The starting design was a 124-residue nanobody (VHH) that sat with its CDR3 loop along a strand of its target, an aspartate/glutamate/uridylate kinase domain-containing protein from a Planctomycetaceae bacterium. All structures and binding effects described here were computed, not measured.

Target sequence: MTQNNVFKIGGSLISSAGYIERVRHHLYQFQGDTNIIICGGGTCVQRIRQYQQQFNLSEAECHHNSLIVMDRNTRQLCQQSGWPLINSWGALTSCINTNTGSGQSIGYAVTDFVMQSDCQLPAPHLPPNWSTTSDSIAARIATLLNARLYLFKSVPPPAKDLVKLSNRGYVDNHFPIAAANINSLIFVDLSH

Starting nanobody: QVQLVESGGGLVQTGDSLRLSCAASGRTFSTYTMGWFRQAPGKERELVAAINPSGSIIYYADFAKGRFTISRDNAKNMLYLRMSSLKPEDTAVYYCAASESTYISVSASNWDYWGQGTQVTVSS

Predicted structure:
Amino acid sequence: MTQNNVFKIGGSLISSAGYIERVRHHLYQFQGDTNIIICGGGTCVQRIRQYQQQFNLSEAECHHNSLIVMDRNTRQLCQQSGWPLINSWGALTSCINTNTGSGQSIGYAVTDFVMQSDCQLPAPHLPPNWSTTSDSIAARIATLLNARLYLFKSVPPPAKDLVKLSNRGYVDNHFPIAAANINSLIFVDLSH
Amino acid sequence: QVQLVESGGGLVQTGDSLRLSCAASGRTFSTYTMGWFRQAPGKERELVAAINPSGSIIYYADFAKGRFTISRDNAKNMLYLRMSSLKPEDTAVYYCAASESTYISVSASNWDYWGQGTQVTVSS
């Protein structure tokens, strides 16, 4: 059986020169697996917070805008790496269930999943607010796929349990719930 | 709260195999995430492999995949690393480590208890 892996690429990595080759290098070692790659929003999240105040946007609107930014980053990664991009839950699950994604790295654009599919799947669901960012989205997908979850961060975890990690801002506030049933959670810090 | 003692290191030739053991003292061995780190001269400690309390979840560093096998025996309070196809690049002090974390971190700073280390030297 091929192993399913979900990799969340931290936004701080996306802003550094040469990050695509570093990500490709790390992912080649998982040849034979199905590797789902999701990018975080990075520095654009601060811009969304500024727009929220300026235009009086709801948290749901800001959350939706952050999904668009994440998907833009994932699309750019795929364009430069040559990896295929999937943008719907049905296509992703079909790829996994038929093993057509076996031995591949696949970018996943999450907006359709978060906005359309998540609510039709078993609880707990992703709240459409600031408590949910790319970490929780990746954890939700990993849970549904029974996948290992790799979080690529720029610093090591500052605490031992997930609630303390969320309280310190290392992961989003929903992450302890989203990751509760993940058996294999790995933090990889890529500070150089 | 736990003491870790490594054994099984030594001088071997390229291509050889070696089995490292780590004996843990304490009643709580079965609750820890366990791992093997290595440190070559002038380099930082790096995670080689990690295994969760039940043994169901295993992580390997890139250089270890396909060559090294981590395992644990909770009844005997033992952690093992079987290393095969050894290369001169594998020359290092190997450390047994334990973590109270519910996750695996590749960073040495997130591991709470450490053994004294055992030297592995691989000659060409």
């Amino acid at each position: 059986m091929t192993q399913n892996n979900v990799f969340k690429i931290g936004g701080s990595l996306i802003s550094s020169a040469g990050y695509i080759e570093r990500v490709r290098h790390h992912l080649y070692q998982f040849q034979g697996d199905t590797n789902i790659i999701i990018c975080g929003g990075g520095t654009c999240v601060q811009r969304i917070r500024q727009y929220q105040q300026q235009f009086n946007l709801s948290e749901a609107e800001c959350h939706h805008n952050s999904l668009i930014v994440m998907d833009r980053n994932t699309r750019q990664l795929c364009q430069q790496s040559g990896w295929p991009l999937i943008n719907s839950w049905g296509a992703l699950t079909s790829c996994i269930n038929t093993n057509t994604g076996s031995g591949q790295s696949i970018g996943y654009a999450v907006t359709d999943f978060v906005m359309q599919s998540d609510c039709q799947l078993p609880a707990p669901h992703l709240p459409p607010n600031w408590s949910t960012t790319s970490d929780s989205i990746a954890a939700r997908i990993a849970t549904l796929l029974n996948a290992r979850l790799y979080l690529f961060k720029s610093v090591p975890p500052p605490a031992k349990d997930l609630v303390k990690l969320s309280n310190r801002g290392y992961v989003d506030n929903h992450f302890p719930i989203a990751a509760a049933n993940i058996n294999s959670l790995i933090f990889v810090d890529l500070s150089h | 709260q736990v003491q870790l003692v490594e054994s099984g290191g030594g001088l071997v030739q390229t291509g050889d195999s070696l089995r490292l053991s780590c004996a843990a003292s304490g009643r709580t061995f079965s609750t820890y995430t366990m791992g093997w780190f290595r440190q070559a001269p002038g380099k930082e400690r790096e995670l080689v492999a990690a295994i969760n309390p039940s043994g169901s979840i295993i992580y390997y560093a890139d250089f270890a995949k396909g060559r090294f096998t981590i395992s644990r025996d909770n009844a005997k309070n033992m952690l093992y690393l079987r290393m095969s196809s050894l290369k001169p690049e594998d020359t290092a002090v190997y450390y047994c480590a334990a973590s109270e974390s519910t996750y695996i971190s590749v960073s040495a700073s997130n591991w709470d208890y450490w053994g004294q280390g055992t030297q592995v030297t691989v000659s060409s």

The nanobody's Ile104 and Val106 formed backbone-to-backbone hydrogen bonds with the target strand at Leu185 and Phe187. Nearby, its Tyr103 lay between that strand and the target loop bearing Pro157 and Lys160, and its Asp112 formed a salt bridge with that lysine. From CDR2, Ile57 rested on target Asn183 and Ser184, and Tyr59 on target Tyr150 and Ile186. Framework residues Asp62 and Lys65 reached Gln29 in a target helix.

Each round made substitutions in the best design so far, called the template, and was judged against it.

## Round 1: I57L+V106T

The I57L+V106T change was predicted to help binding greatly, and the variant became the template. In CDR2, Leu57 kept the contact with target Ser184 but traded Asn183 for Arg148 and Ile186. In CDR3, Thr106 preserved valine's backbone pairing with target Phe187 and its contact with Val188, and added a hydrogen bond to the backbone of Asp189. The nanobody's Tyr59 also gained a hydrogen bond to target His26. Threonine offers valine's branched, strand-friendly shape with a hydroxyl, which plausibly suited this site, but the gain cannot be assigned to either substitution alone.

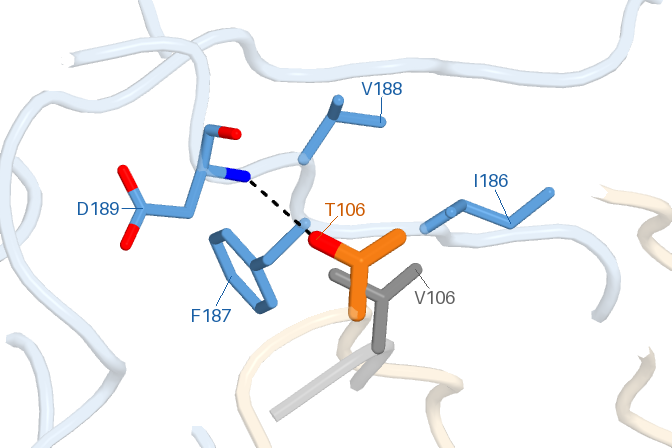
V106T beside target Ile186, Phe187, Val188 and Asp189, with the old side chain in gray, the new one in orange and target residues in blue. Here and below, any dashes link polar atoms that lie close in one sampled model; the description keeps to bonds found in a majority of the models.

## Round 2: S101Q

In the presence of S101Q, predicted binding appeared diminished, and the template was kept. Glutamine at this CDR3 position leaned on target Lys160 just as serine had. The nanobody's Tyr103 and Asn110 gained hydrogen bonds to the backbone of the target loop, so the contacts do not explain the decline.

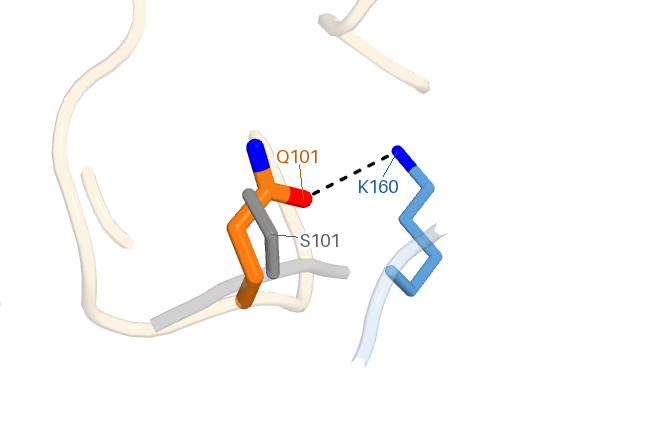
S101Q next to target Lys160.

## Round 3: S101W

In the S101W variant, the modelled interaction was greatly weakened, so Ser101 stayed. Tryptophan reached target Ala159 as well as Lys160, while the nanobody's Asn110 exchanged its backbone hydrogen bond to Lys160 for a bond to the backbone of target Pro157. With glutamine worse and tryptophan much worse, the position probably tolerated bulk poorly.

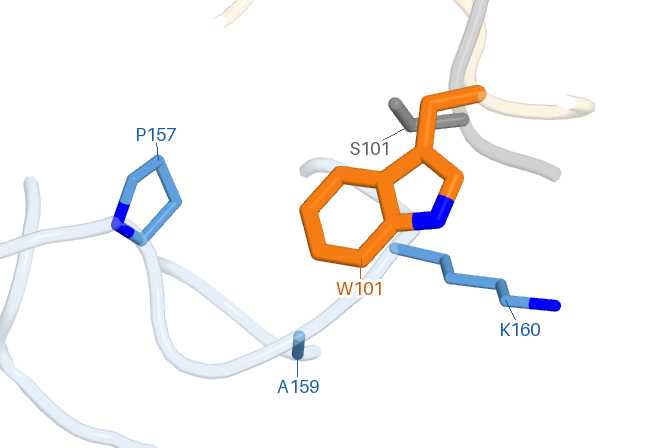
S101W with target Pro157, Ala159 and Lys160.

## Round 4: L57I+T106A

The computed verdict on L57I+T106A was sharply reduced binding, and the pair was discarded. In the template, Leu57 touched target Arg148, Ser184 and Ile186, and Thr106 bonded to target Phe187 and Asp189. The variant could not be placed reliably, so its contacts are unknown. It differed from the starting design only by alanine in place of valine at 106, which suggests that the strand pairing benefited from a larger, branched residue there.

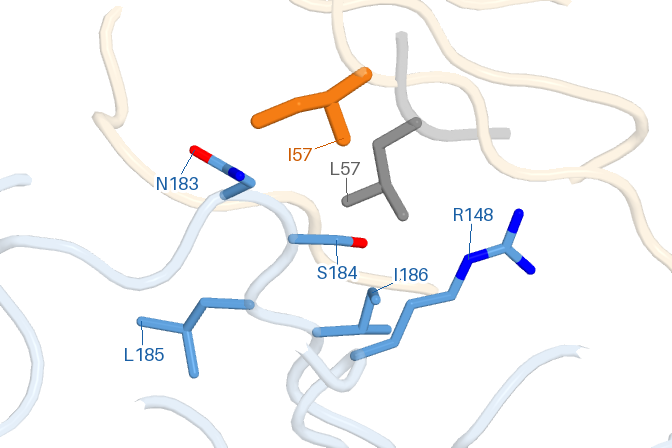
L57I among target Arg148, Asn183, Ser184, Leu185 and Ile186.

## Round 5: S56T

The S56T change was about neutral for predicted binding and was not adopted. Serine and threonine at this CDR2 position both only grazed target Arg148, so the added methyl group apparently had little to engage.

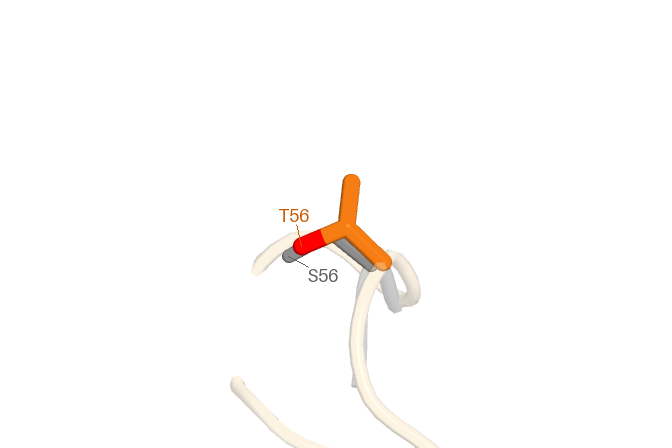
S56T, with no target residue near enough to be drawn.

## Round 6: S105N

With S105N present, modelled binding appeared diminished, and the template stood. Asparagine, between the two strand-pairing residues of CDR3, met target Pro157 as serine had, and the nanobody's Asn110 gained a hydrogen bond to that proline's backbone. The contacts show no clear cause, though a polar amide may be a poor partner for a nonpolar ring.

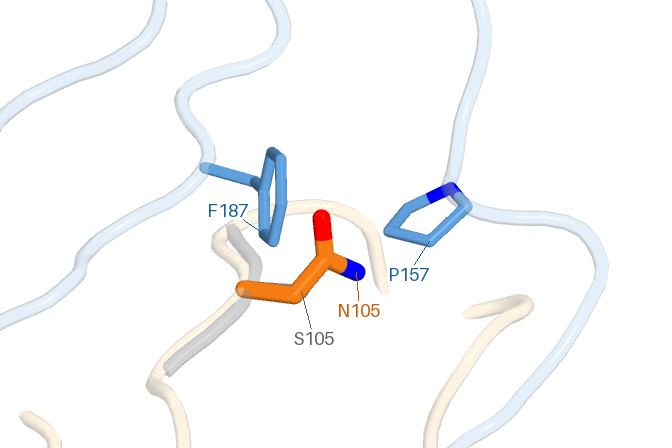
S105N near target Pro157 and Phe187.

## Round 7: D112Y

In the D112Y variant, the predicted interaction was severely weakened, and Asp112 was retained. Tyrosine still lay against target Lys160 but could not form aspartate's salt bridge. The nanobody's Glu100 paired with the lysine instead, its Asn110 shifted from Lys160 to target Pro157, and its Tyr103 lost touch with target Leu165. A negative charge seemed to matter specifically at 112, since the replacement bridge did not make up the loss.

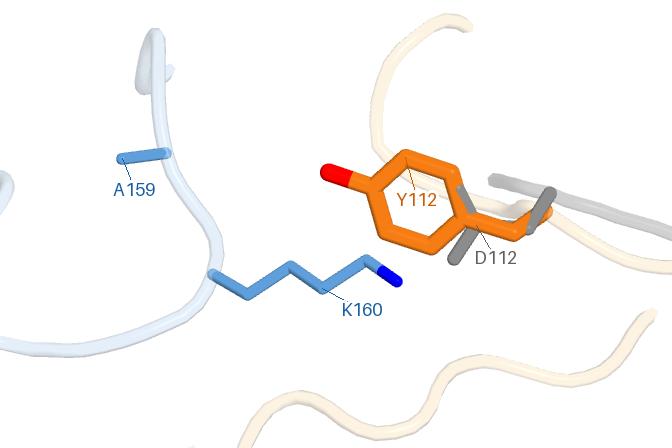
D112Y beside target Ala159 and Lys160.

## Round 8: Y103F

The verdict on Y103F was essentially unchanged predicted binding, and the template kept tyrosine. Without the hydroxyl, this CDR3 residue lost its hydrogen bond to the backbone of target Ala159. The ring kept its contacts with target Pro157, Lys160, Leu165, Leu185 and Phe187 and added Leu162. This suggests that the ring, lying on a largely hydrophobic patch, mattered more than the hydroxyl.

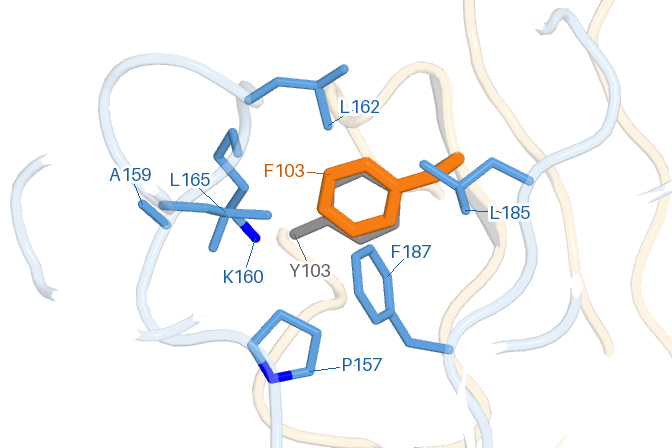
Y103F amid target Pro157, Ala159, Lys160, Leu162, Leu165, Leu185 and Phe187.

## Round 9: N110S

The N110S change made little difference to computed binding and was not carried forward. Both residues bonded to target Lys160 through the CDR3 backbone, which probably explains why the side chain could be shortened without evident cost.

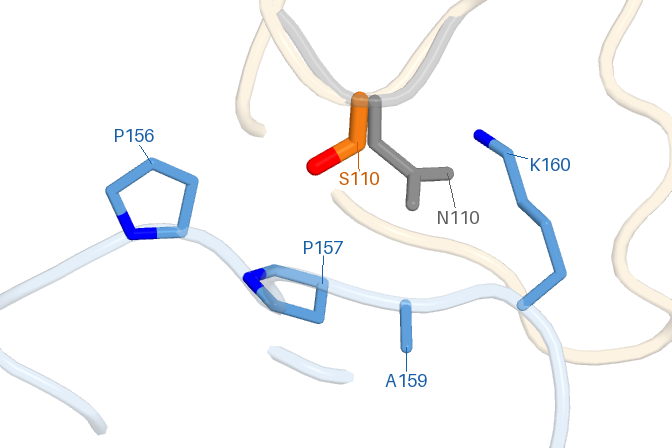
N110S alongside target Pro156, Pro157, Ala159 and Lys160.

## Round 10: S105F

In the presence of S105F, predicted binding appeared enhanced, and this variant became the template. Serine had touched only target Pro157, whereas phenylalanine also reached Lys160 and Phe187. The nanobody's Tyr103 gave up its contacts with target Pro157, Ala159 and Lys160 and met Leu162. Hydrogen bonds also appeared from the nanobody's Ser107 to target Asp189 and from framework Glu44 to target His192. The new ring probably covered nonpolar surface between the target's loop and strand that neither serine nor asparagine could.

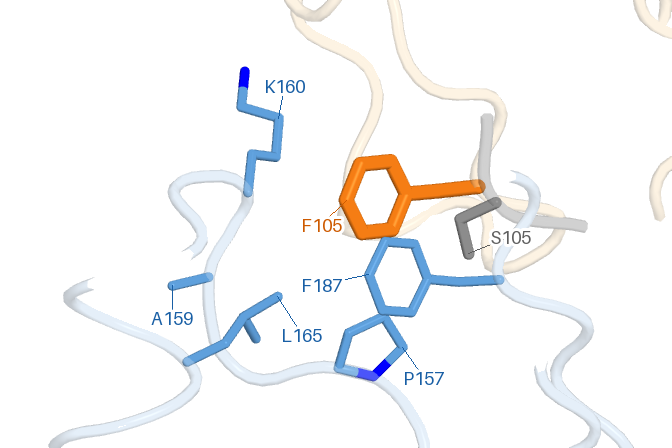
S105F with target Pro157, Ala159, Lys160, Leu165 and Phe187.

## Round 11: N110P

In the N110P variant, the modelled interaction was strengthened, and proline entered the template. Asn110 had by then been touching target Pro157 and Lys160 and bonding to the backbone of Ala159. Proline kept only the Pro157 contact, while the nanobody's Tyr103 gained contact with target Phe187. The contacts alone hardly explain the improvement. Proline restricts the backbone as asparagine and serine do not, so it may have steadied CDR3 in its bound shape.

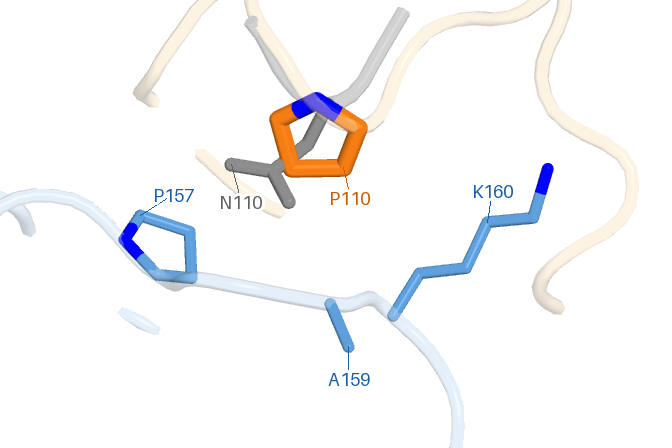
N110P near target Pro157, Ala159 and Lys160.

## Round 12: Y103L+I104L

The computed verdict on Y103L+I104L was greatly reduced binding, and neither substitution was kept. Leu103 retained tyrosine's contacts with target Leu162, Leu185 and Phe187 and added Asp161. Leu104 preserved the backbone pairing and the contact with target Ile186. Among shifts farther away, the nanobody's Tyr59 left target Ile186 for Phe30, and its Asp62 lost a hydrogen bond to target His25. Losing the flat ring at 103, the strand-favoring branch at 104, or both may have altered how the nanobody sat.

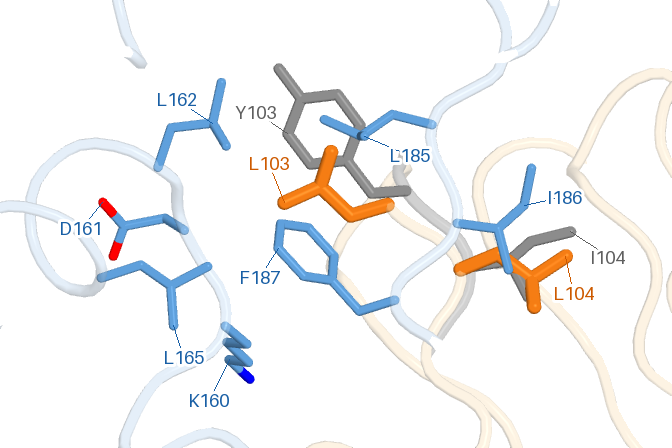
Y103L+I104L among target Lys160, Asp161, Leu162, Leu165, Leu185, Ile186 and Phe187.

## Round 13: F105R

The F105R change was predicted to hurt binding badly, so Phe105 remained. In the template its ring nestled against target Pro157, Lys160, Leu165 and Phe187, but with arginine no dependable bound arrangement emerged. A positive charge would likely be unwelcome on a mostly nonpolar patch bordered by a lysine.

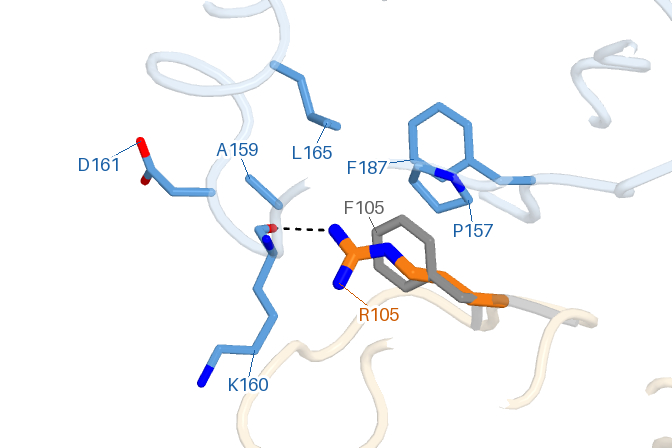
F105R with target Pro157, Ala159, Lys160, Asp161, Leu165 and Phe187.

## Round 14: S107A

With S107A present, computed binding appeared greatly diminished, and serine was retained. Ser107 in CDR3 had touched target Pro157 and formed a hydrogen bond with Asp189. Alanine lacks only the hydroxyl, which points to that bond as important, although the variant's position on the target was too uncertain to confirm this.

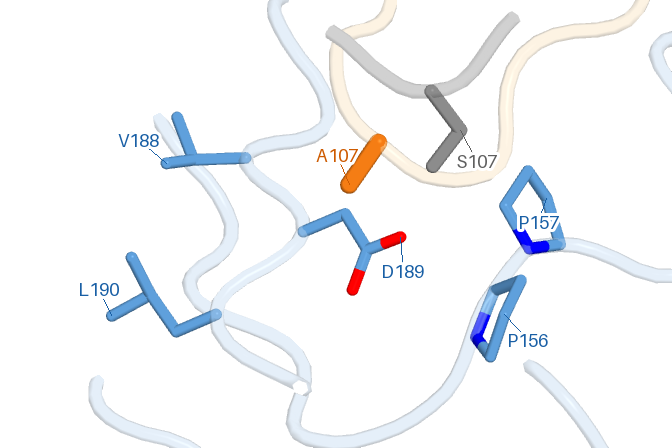
S107A laid onto the template's pose, beside target Pro156, Pro157, Val188, Asp189 and Leu190.

## Round 15: F105P

In the F105P variant, the predicted interaction was much weakened, and the template was unchanged. No trustworthy complex was obtained. Proline probably could not span target Pro157, Lys160, Leu165 and Phe187 as phenylalanine had, and its constrained backbone may have distorted the strand pairing on either side.

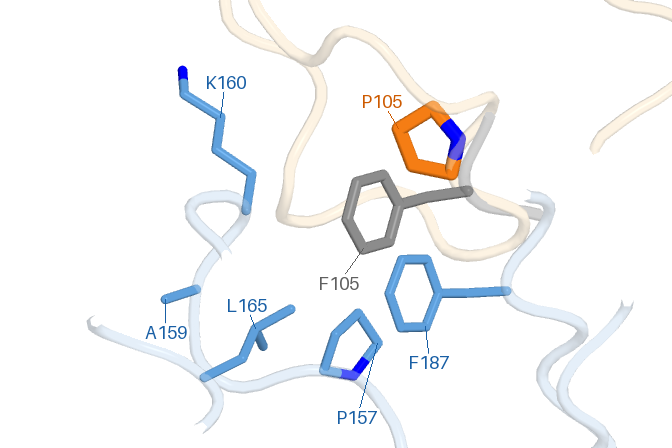
F105P laid onto the template's pose, with target Pro157, Ala159, Lys160, Leu165 and Phe187.

## Round 16: S56D

The verdict on S56D was roughly unchanged modelled binding, and serine stayed. Both residues formed a hydrogen bond to target Arg148 through the CDR2 backbone. Aspartate made no salt bridge with the arginine, so, as with threonine, the side chain seemed to contribute little.

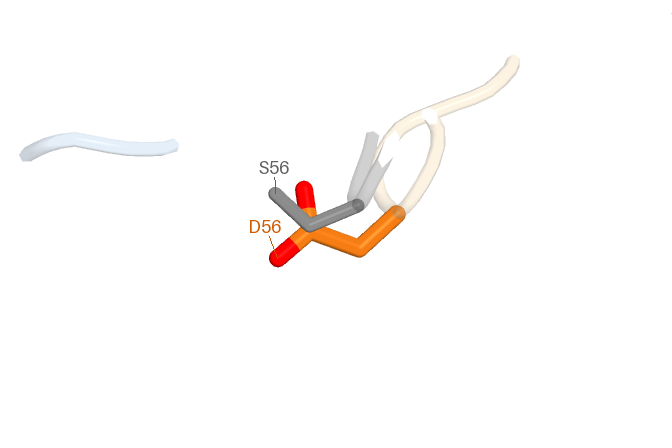
S56D, with no target residue within drawing range.

## The resulting design

The best design overall carried I57L+S105F+V106T+N110P. It was predicted to bind far better than the starting nanobody, and its interface was modelled with confidence.

Final nanobody: QVQLVESGGGLVQTGDSLRLSCAASGRTFSTYTMGWFRQAPGKERELVAAINPSGSLIYYADFAKGRFTISRDNAKNMLYLRMSSLKPEDTAVYYCAASESTYIFTSASPWDYWGQGTQVTVSS

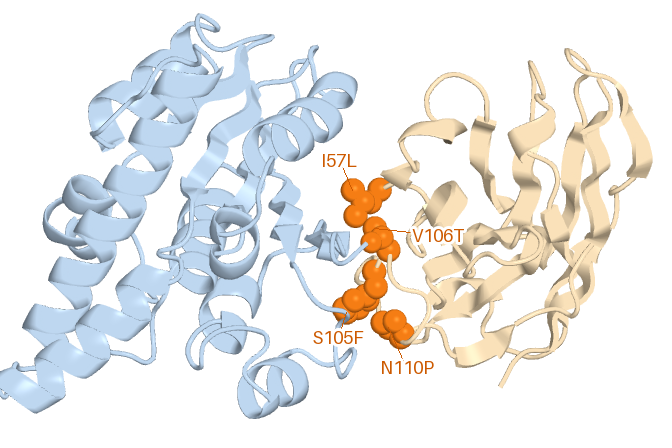
The whole final complex, with the target in pale blue, the nanobody in pale orange and side chains that differ from the start as orange spheres.

Against this target, the predictions favor a CDR3 that pairs its backbone with the strand at target Leu185 and Phe187, using the β-branched residues Ile104 and Thr106. They favor aromatic rings over the adjoining hydrophobic patch, with tyrosine or phenylalanine at binder position 103 and phenylalanine at 105. Around this core they favor a hydroxyl at 107 for target Asp189, a carboxylate at 112 for target Lys160, proline at 110 and a small residue at 101. In CDR2, the preferred design set Leu57 and Tyr59 against target Ile186, though neither was tested alone, while position 56 accepted serine, threonine or aspartate.

The predictions argue against bulk at binder position 101, against asparagine, arginine or proline at 105, and against removing the hydroxyl at 107 or the charge at 112. On the less direct evidence of paired substitutions, they also disfavor alanine at 106 and leucine at both 103 and 104.